Biochemist: The target is a GAF domain-containing protein from Actinomadura, possibly just one domain of it: MSADQQAMLPEVRNMANGRGAGDGAHQAAGRLAGALRSMAVISRVDGAALMLAAEPSGLRAVGGSTREGLTLQYAQQLVQAGPALDAVSAGHPVAVDDLDGHPDRPGYARLALTAAPVRAVLAVPVHVGGEVVGALNFYQCTPCPWTSRQIALGEHLAETTADLLVRLAARPAAGDGAHGLP

The starting design is a 65-residue minibinder: MTEEEKFLDFFVEELKRKIKEGKDPEFSFDRDISGLDDDLIIEKFEKNGFKVEDDGEFLDVTKKE

Backbone model:
């Protein structure tokens, strides 16, 4: 467990809760979207998205590589249930091979399937400083029997996501603390 | 009807269900990352009896009193 991650855990949590961060927050959102697009490519899935623990709603959608993935995240956030929340609670990956494969469909799946054809989700918890701060979610528009290899790659990418969050939280706000360069 | 409109209609419907269940739901759409049409969000939720407040970074949806 990195001393840098432990020291930055409060700042990462503030990022999930923060409002009014200005240019820093906008840059962080852009960096997350780009990273999530790259992770989707690396994982050979249709998309990736990130939820972070935030007051008062529990997990909050903070980034996605596609609009369809964000609708899944917003659905989970609204109903306070779903694979991302399960992964955070359990502290290990949660894989859903087909959202439409359950006869008594959960509310989050109903919302997601209404707006976007997301069929499969792999939710992987993100640890910063030994604490679960959120979930990295991979998704497919077709059913996907998530393999052990895909889950392991997801766990590696969750570690990469943790490092990115620490770096984003550590960036100084544009301002008087650092002399602006031309 | 666009997919975004379908999602927002169902989102409104789910919030109404929570209110009928005695809950006091609220929700925030992050304007920087949502990819949703802000004007459409405001229209859909205000038409359905919700208050939408815009602080420049978030659209905060709450139950109207």
């Amino acid at each position: 467990m990195s001393a840098d991650q432990q020291a930055m855990l409060p700042e990462v949590r503030n990022m999930a809760n923060g409002r009014g961060a200005g240019d820093g927050a906008h840059q962080a959102a852009g960096r997350l979207a780009g990273a999530l697009r790259s992770m989707a490519v690396i994982s050979r899935v249709d998309g990736a998205a990130l939820m972070l623990a935030a007051e008062p709603s529990g997990l909050r959608a903070v980034g996605g590589s596609t609009r369809e993935g964000l609708t899944l995240q917003y659905a989970q956030q609204l109903v306070q249930a779903g694979p991302a929340l399960d992964a955070v609670s359990a502290g290990h990956p949660v894989a859903v091979d087909d959202l439409d494969g359950h006869p008594d469909r959960p509310g989050y799946a109903r919302l997601a399937l209404t707006a976007a054809p997301v069929r499969a989700v792999l939710a992987v918890p993100v640890h910063v400083g030994g604490e679960v701060v959120g979930a990295l979610n991979f998704y497919q528009c077709t059913p996907c029997p998530w393999t052990s290899r895909q889950i392991a790659l997801g766990e590696h990418l969750a570690e990469t996501t943790a490092d990115l969050l620490v770096r984003l939280a550590a960036r100084p706000a544009a301002g008087d603390g650092a002399h602006g360069l031309p | 009807m666009t997919e975004e409109e379908k999602f927002l209609d169902f989102f409104v419907e789910e919030l109404k269900r929570k209110i009928k269940e005695g809950k006091d739901p609220e929700f925030s759409f992050d304007r920087d990352i949502s990819g949703l049409d802000d004007d459409l969000i405001i229209e859909k939720f205000e038409k359905n009896g919700f208050k939408v407040e815009d602080d420049g970074e978030f659209l905060d949806v709450t139950k109207k009193e």

How does it sit?

Structural biologist: All structures and binding effects here are computed, not measured. The binder's first helix lays F7, F10, F11 and L15 against a helical target surface that includes T71, Y74, L78 and L111. F27 and F29, on its first strand, also meet target Y74, and the following loop reaches target A29 and V62. Binder D55 and D60 form salt bridges with R19 in a target loop.

Biochemist: What does F27→S + E57→R + F58→A do?

Structural biologist: Binder F27 rests against target Y74, Q77 and L78, while F58 leans on target R19 and E57 grazes it. The variant is predicted to diminish binding, and no reliable pose emerges. Removing aromatic rings and putting a positive charge near an arginine could both hurt.

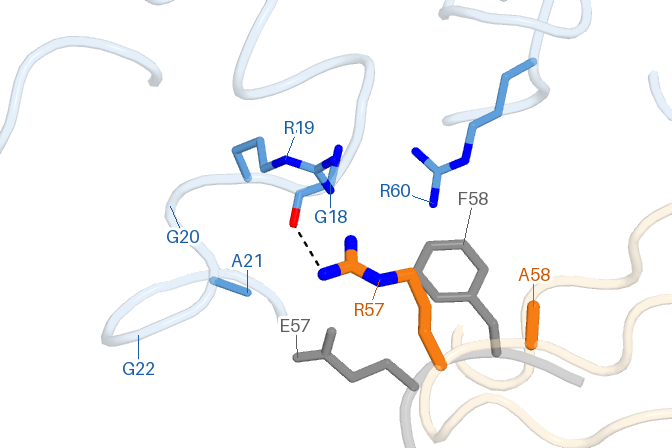
E57→R and F58→A near target R19, G22 and R60, with old side chains gray, new ones orange and target residues blue. These views use one predicted model apiece and draw its polar contacts as dashes; the text follows the consensus of the predictions, so the two can differ.

Biochemist: And E3→D + L15→V + L36→V?

Structural biologist: In the binder's helix, E3 skims target T114 and A115, and L15 touches target L78; loop residue L36 meets target Y74. The modelled interaction gets weaker, with the binder's placement uncertain. Valine may be too short to reach where the leucines do.

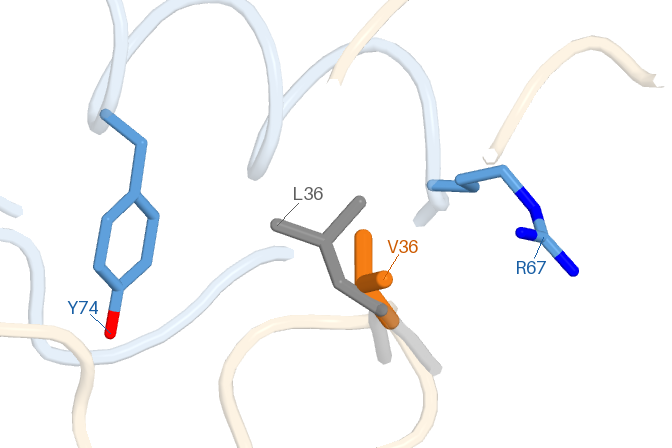
L36→V beside target R67 and Y74.

Biochemist: What about R17→Y + D32→L?

Structural biologist: Binder R17 sits near a like charge, target R110, and D32 lightly touches target H26. Predicted binding stays about the same. Relieving that repulsion brings no evident gain, though the pose is too uncertain to interpret.

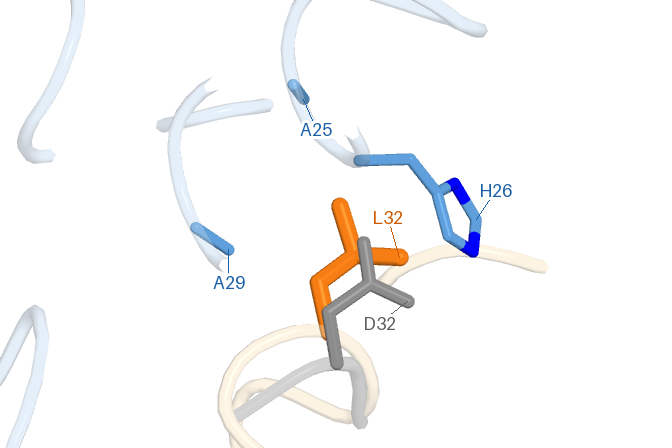
D32→L near target A25, H26 and A29.

Biochemist: How does K6→H + F10→S fare?

Structural biologist: Both are in the binder's helix, K6 brushing target T114 and F10 lying against target L111 and T114. The modelled interaction is essentially unchanged. H6 and S10 make only glancing contacts, which suggests the ring at position 10 is dispensable.

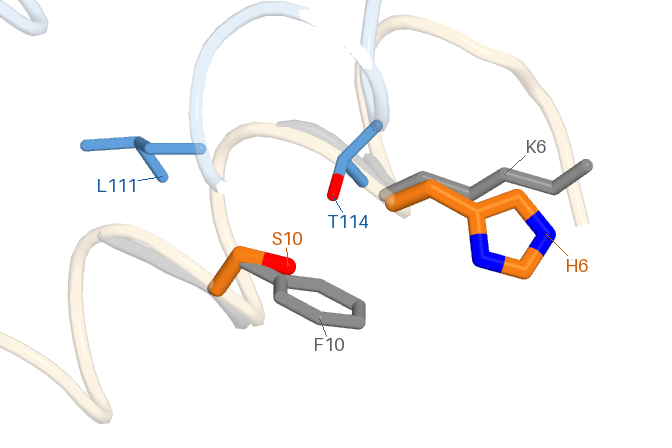
F10→S and K6→H beside target L111 and T114.

Biochemist: And E13→K + F58→W?

Structural biologist: Binder E13 has no lasting target contact, and F58, on the third strand, lies against target R19. Predicted binding hardly moves. The model settles on no dependable pose, so what the larger ring touches is unclear.

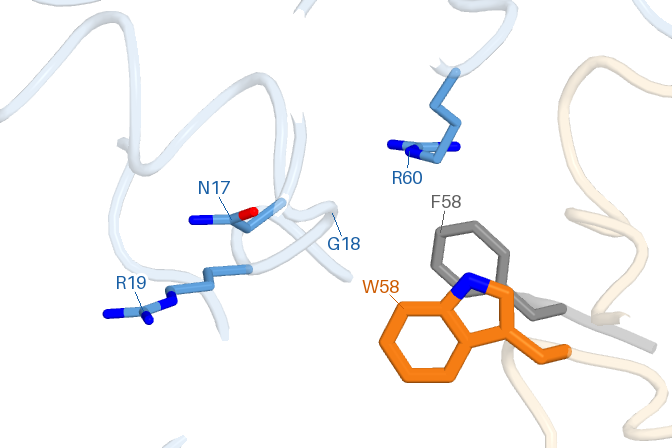
F58→W near target G18, R19 and R60.

Biochemist: What happens with F7→S + F11→I?

Structural biologist: Binder F7 covers target T71 and A115, and F11 covers Y74 and L78. This pair is predicted to diminish binding. No trustworthy pose results, but the helix probably loses too much nonpolar surface on its binding face.

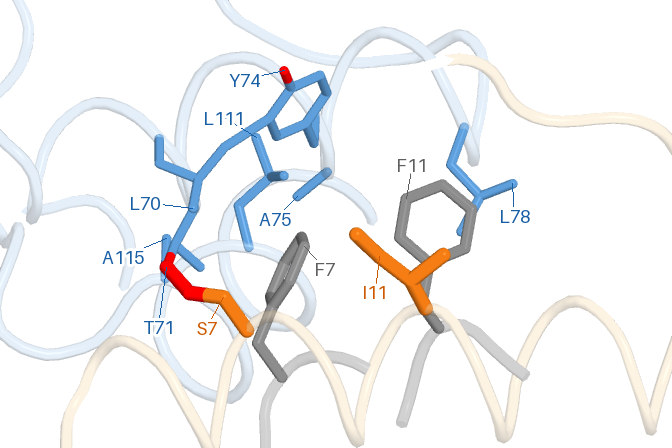
F7→S and F11→I facing target T71, Y74, L78 and A115.

Biochemist: What about F10→A + D24→P?

Structural biologist: Binder F10 contacts target L111 and T114, while loop residue D24 has no regular target partner. The modelled interaction gets much stronger, and this variant becomes the parent. A10 still touches T114, and binder K18 moves its hydrogen bond from the backbone of target L78 to that of V79. P24 stays off the interface. Alanine favors a helix more than the earlier serine does, and proline may stiffen the loop, but their shares cannot be separated.

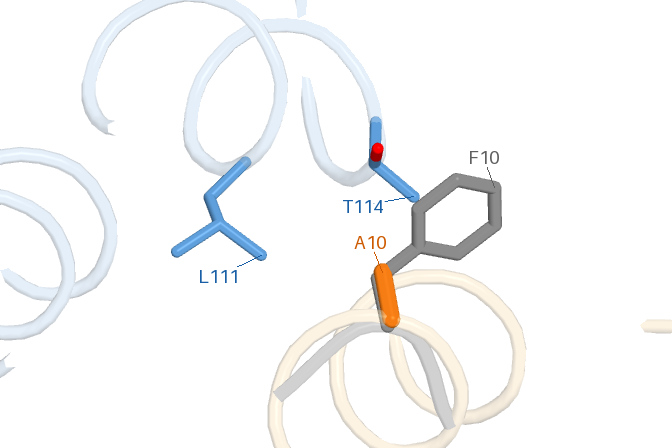
F10→A beside target L111 and T114.

Biochemist: On that parent, what does E4→D + F29→M + L36→M do?

Structural biologist: Binder E4 now only grazes target R67, and F29 and L36 both sit against target Y74. The modelled interaction weakens. D4 gains a salt bridge with R67 and M29 stays on Y74, but M36 leaves it. Poorer packing around that tyrosine may outweigh an exposed charge pair.

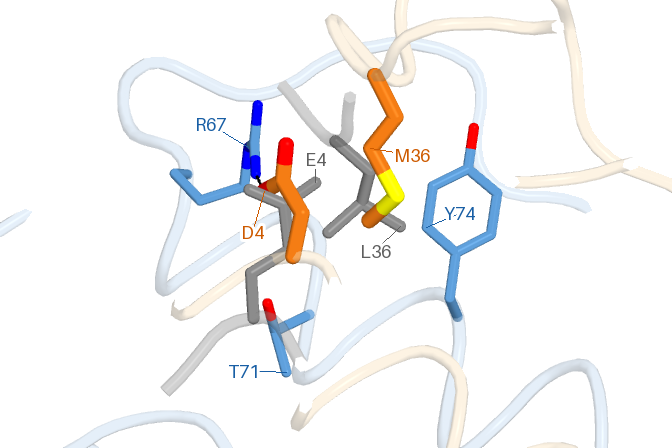
L36→M and E4→D near target R67, T71 and Y74.

Biochemist: And D55→H + D60→Y?

Structural biologist: Both binder aspartates form salt bridges with target R19. Replacing them is predicted to diminish binding. Neither new residue keeps a steady contact, and binder S28 loses its hydrogen bond to R19 too. The arginine apparently prefers negative charge nearby.

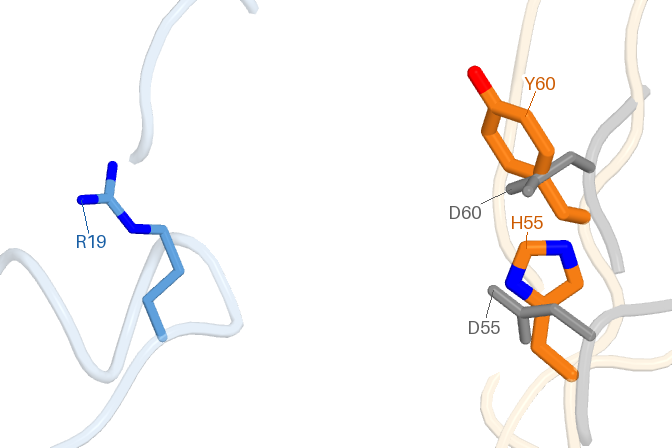
D55→H and D60→Y beside target R19.

Biochemist: What comes of D32→S + G35→P + L36→Y?

Structural biologist: In this binder loop, D32 hydrogen-bonds to target H26, G35 skims target R67 and L70, and L36 touches target Y74. The swaps are predicted to boost binding, giving a new parent. S32 lacks the H26 bond, but P35 nestles against R67 and L70, with a backbone hydrogen bond to R67. Y36 keeps the Y74 contact and hydrogen-bonds to target T71. A stiffer loop with more surface plausibly fits this target helix better.

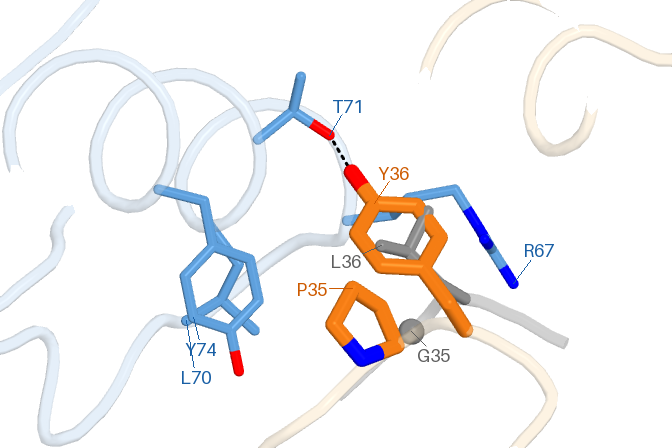
L36→Y and G35→P against target R67, L70, T71 and Y74.

Biochemist: How about E3→I + D60→E?

Structural biologist: Binder E3 lightly contacts target T114 and A115, and D60 pairs with target R19. The modelled interaction gets weaker. I3 settles on A115, but E60 fails to hold R19, and binder S28's bond to it disappears. The salt bridge seems to need aspartate's length as well as its charge.

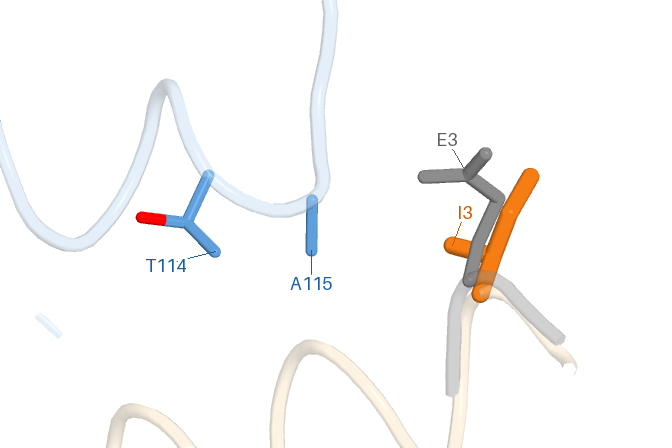
E3→I near target T114 and A115.

Biochemist: And F29→W + D60→W?

Structural biologist: Binder F29 lies on target Y74, and D60 bridges to target R19. These tryptophans are predicted to diminish binding. W29 still meets Y74, but binder Y36 no longer does, perhaps through crowding. W60 finds no steady partner, and binder S28 and E57 lose their contacts with R19.

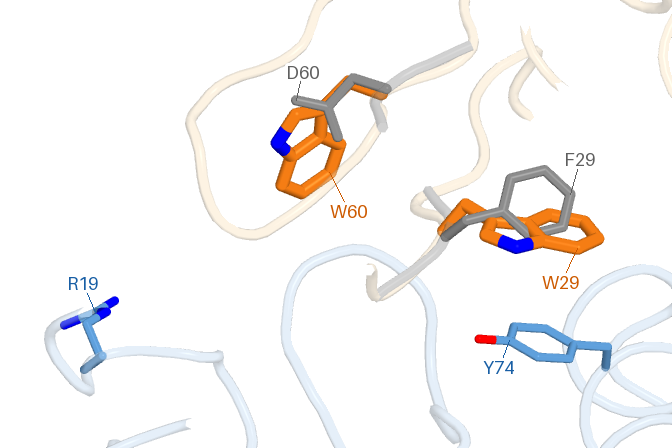
F29→W and D60→W with target R19 and Y74.

Biochemist: What does F27→S + D30→F give?

Structural biologist: On the binder's first strand, F27 contacts target Y74, Q77 and L78, and in this parent D30 forms a salt bridge with target R60. The modelled interaction becomes far weaker. S27 scarcely reaches Q77 and L78. F30 finds target V62 and makes a backbone hydrogen bond to Y74, but the R60 bridge goes, as does binder D55's to target R19. The new contacts seem a poor trade.

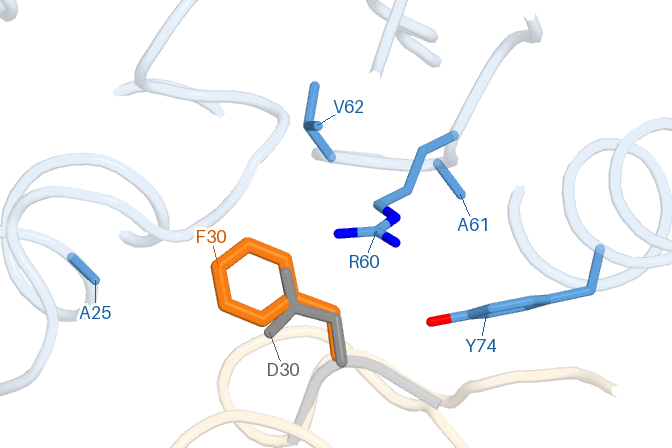
D30→F among target R60, V62 and Y74.

Biochemist: What about S32→D + P35→G, restoring the starting residues?

Structural biologist: Binder S32 brushes target A25, H26 and A29, while P35 engages target R67 and L70. The reversal is predicted to diminish binding, so the parent keeps both. D32 regains its H26 hydrogen bond, but G35 loses the packing and the backbone bond to R67. Since Y36 stays, S32 and P35 contribute as a pair, probably mainly through the proline.

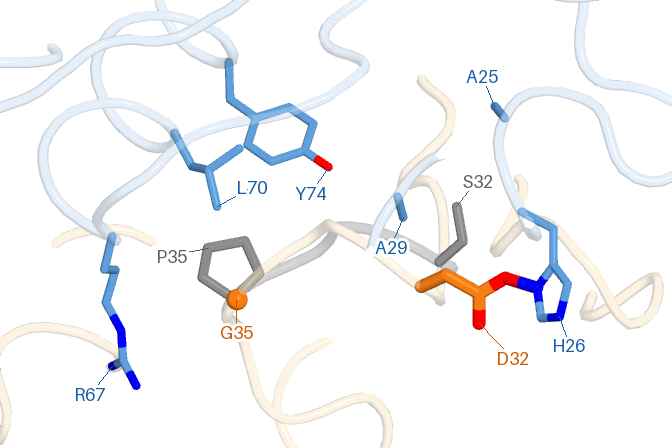
S32→D and P35→G near target H26, R67 and L70.

Biochemist: And F11→W + E57→I?

Structural biologist: Binder F11 sits on target Y74 and L78. E57 now rests on target R19 and hydrogen-bonds to the backbone of G20, A21 and G22. The modelled interaction gets much weaker. I57 touches G22, but its side chain cannot make those bonds. W11 keeps both partners, yet binder F29 comes off Y74, so excess bulk may add to the loss.

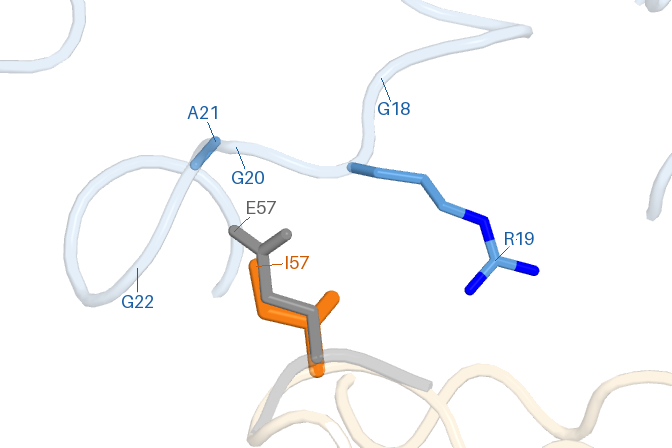
E57→I beside the target loop from G18 to G22.

Biochemist: How does F29→L + D30→F do?

Structural biologist: Binder F29 touches target Y74, and D30 pairs with target R60. The variant is predicted to diminish binding sharply. L29 stays on Y74, while F30 again exchanges the salt bridge for contact with target V62. Two large predicted losses share D30→F, which points to the aspartate's value, although neither isolates it.

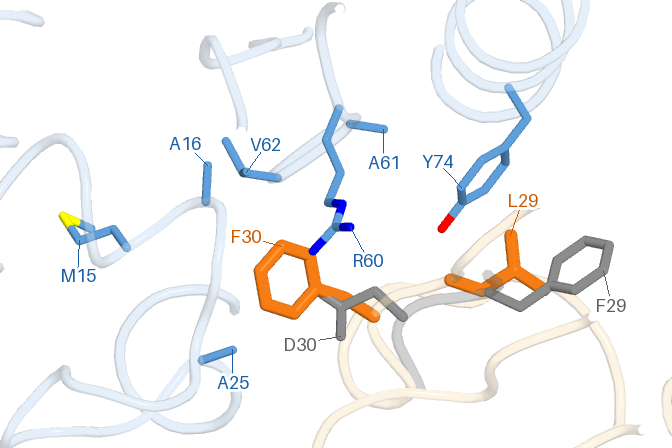
D30→F and F29→L near target R60, V62 and Y74.

Biochemist: What about E4→K + Y36→F + D55→V?

Structural biologist: Binder E4 grazes target R67, Y36 touches target Y74 and hydrogen-bonds to T71, and D55 bridges to target R19. Predicted binding is about level, and the parent stays. F36 keeps the Y74 contact, which binder P35 now shares, while K4 has no steady partner and V55 hardly reaches R19. The T71 bond and the D55 bridge look expendable, unless gains elsewhere mask their loss.

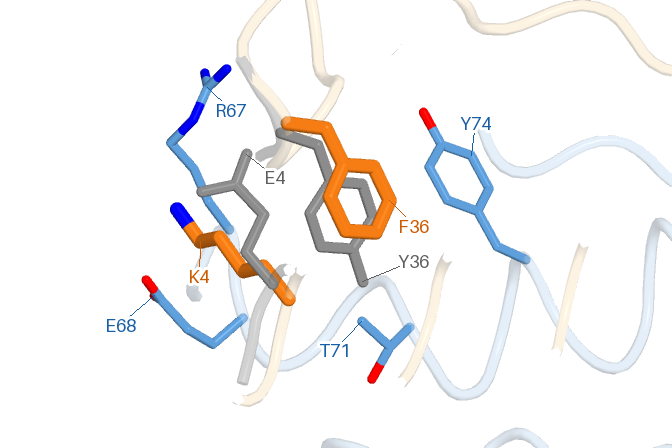
Y36→F and E4→K near target R67, T71 and Y74.

Biochemist: And F11→M + S28→P?

Structural biologist: Binder F11 contacts target Y74 and L78, and S28, on the first strand, hydrogen-bonds to target R19. Together the swaps are predicted to boost binding greatly, and both are kept. M11 holds only L78, and P28 just skims R19 and target Q77. Meanwhile binder F7 gains target A75, and P35 gains Y74. Flexible methionine may let its neighbors settle closer, and proline may fix the backbone, but the contacts alone don't explain so large a gain.

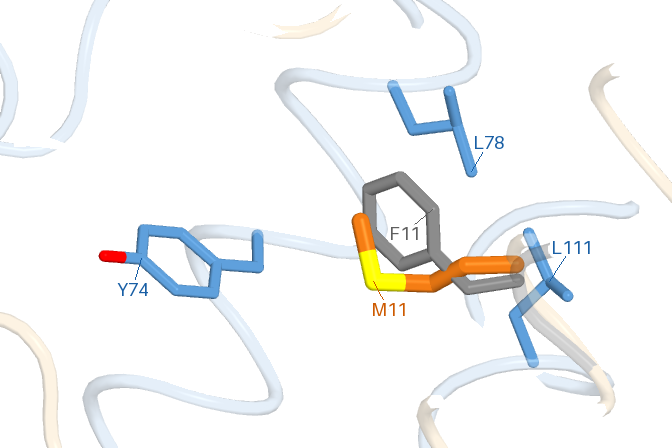
F11→M beside target Y74, L78 and L111.

Biochemist: Which design comes out best overall?

Structural biologist: That one, with a confidently modelled interface and much stronger predicted binding than the start. It carries F10→A + F11→M + D24→P + S28→P + D32→S + G35→P + L36→Y.

Its sequence is: MTEEEKFLDAMVEELKRKIKEGKPPEFPFDRSISPYDDDLIIEKFEKNGFKVEDDGEFLDVTKKE

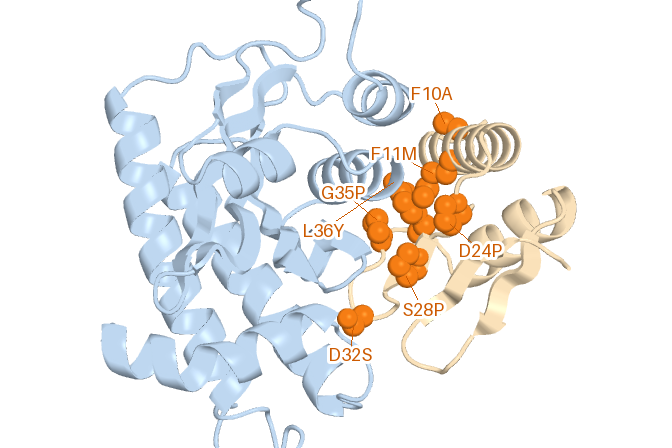
The whole final complex, with the target pale blue, the binder pale orange and side chains that differ from the start as orange spheres.

Biochemist: So what does this target want from a binder?

Structural biologist: The predictions favor close nonpolar packing around target Y74 and L78. On the binder, that means phenylalanines at 7, 27 and 29, leucine at 15, proline at 35 and an aromatic ring at 36, whose hydroxyl appears optional. Position 10 can be small, and at 11 methionine features in the best design, whereas isoleucine and tryptophan appear only in variants with weaker predicted binding. Prolines at 24 and 28 accompany the largest modelled gains despite little or no target contact.

Beside that patch, the predictions favor well-placed acids on the binder: D30 for target R60, D60 for target R19, and E57 for the backbone of target G20 to G22. They disfavor trading those acids for hydrophobic residues, lengthening D60, shrinking F7 or F27 to serine, and crowding target Y74 with tryptophan. Because the swaps come in groups, each single-position preference remains an inference.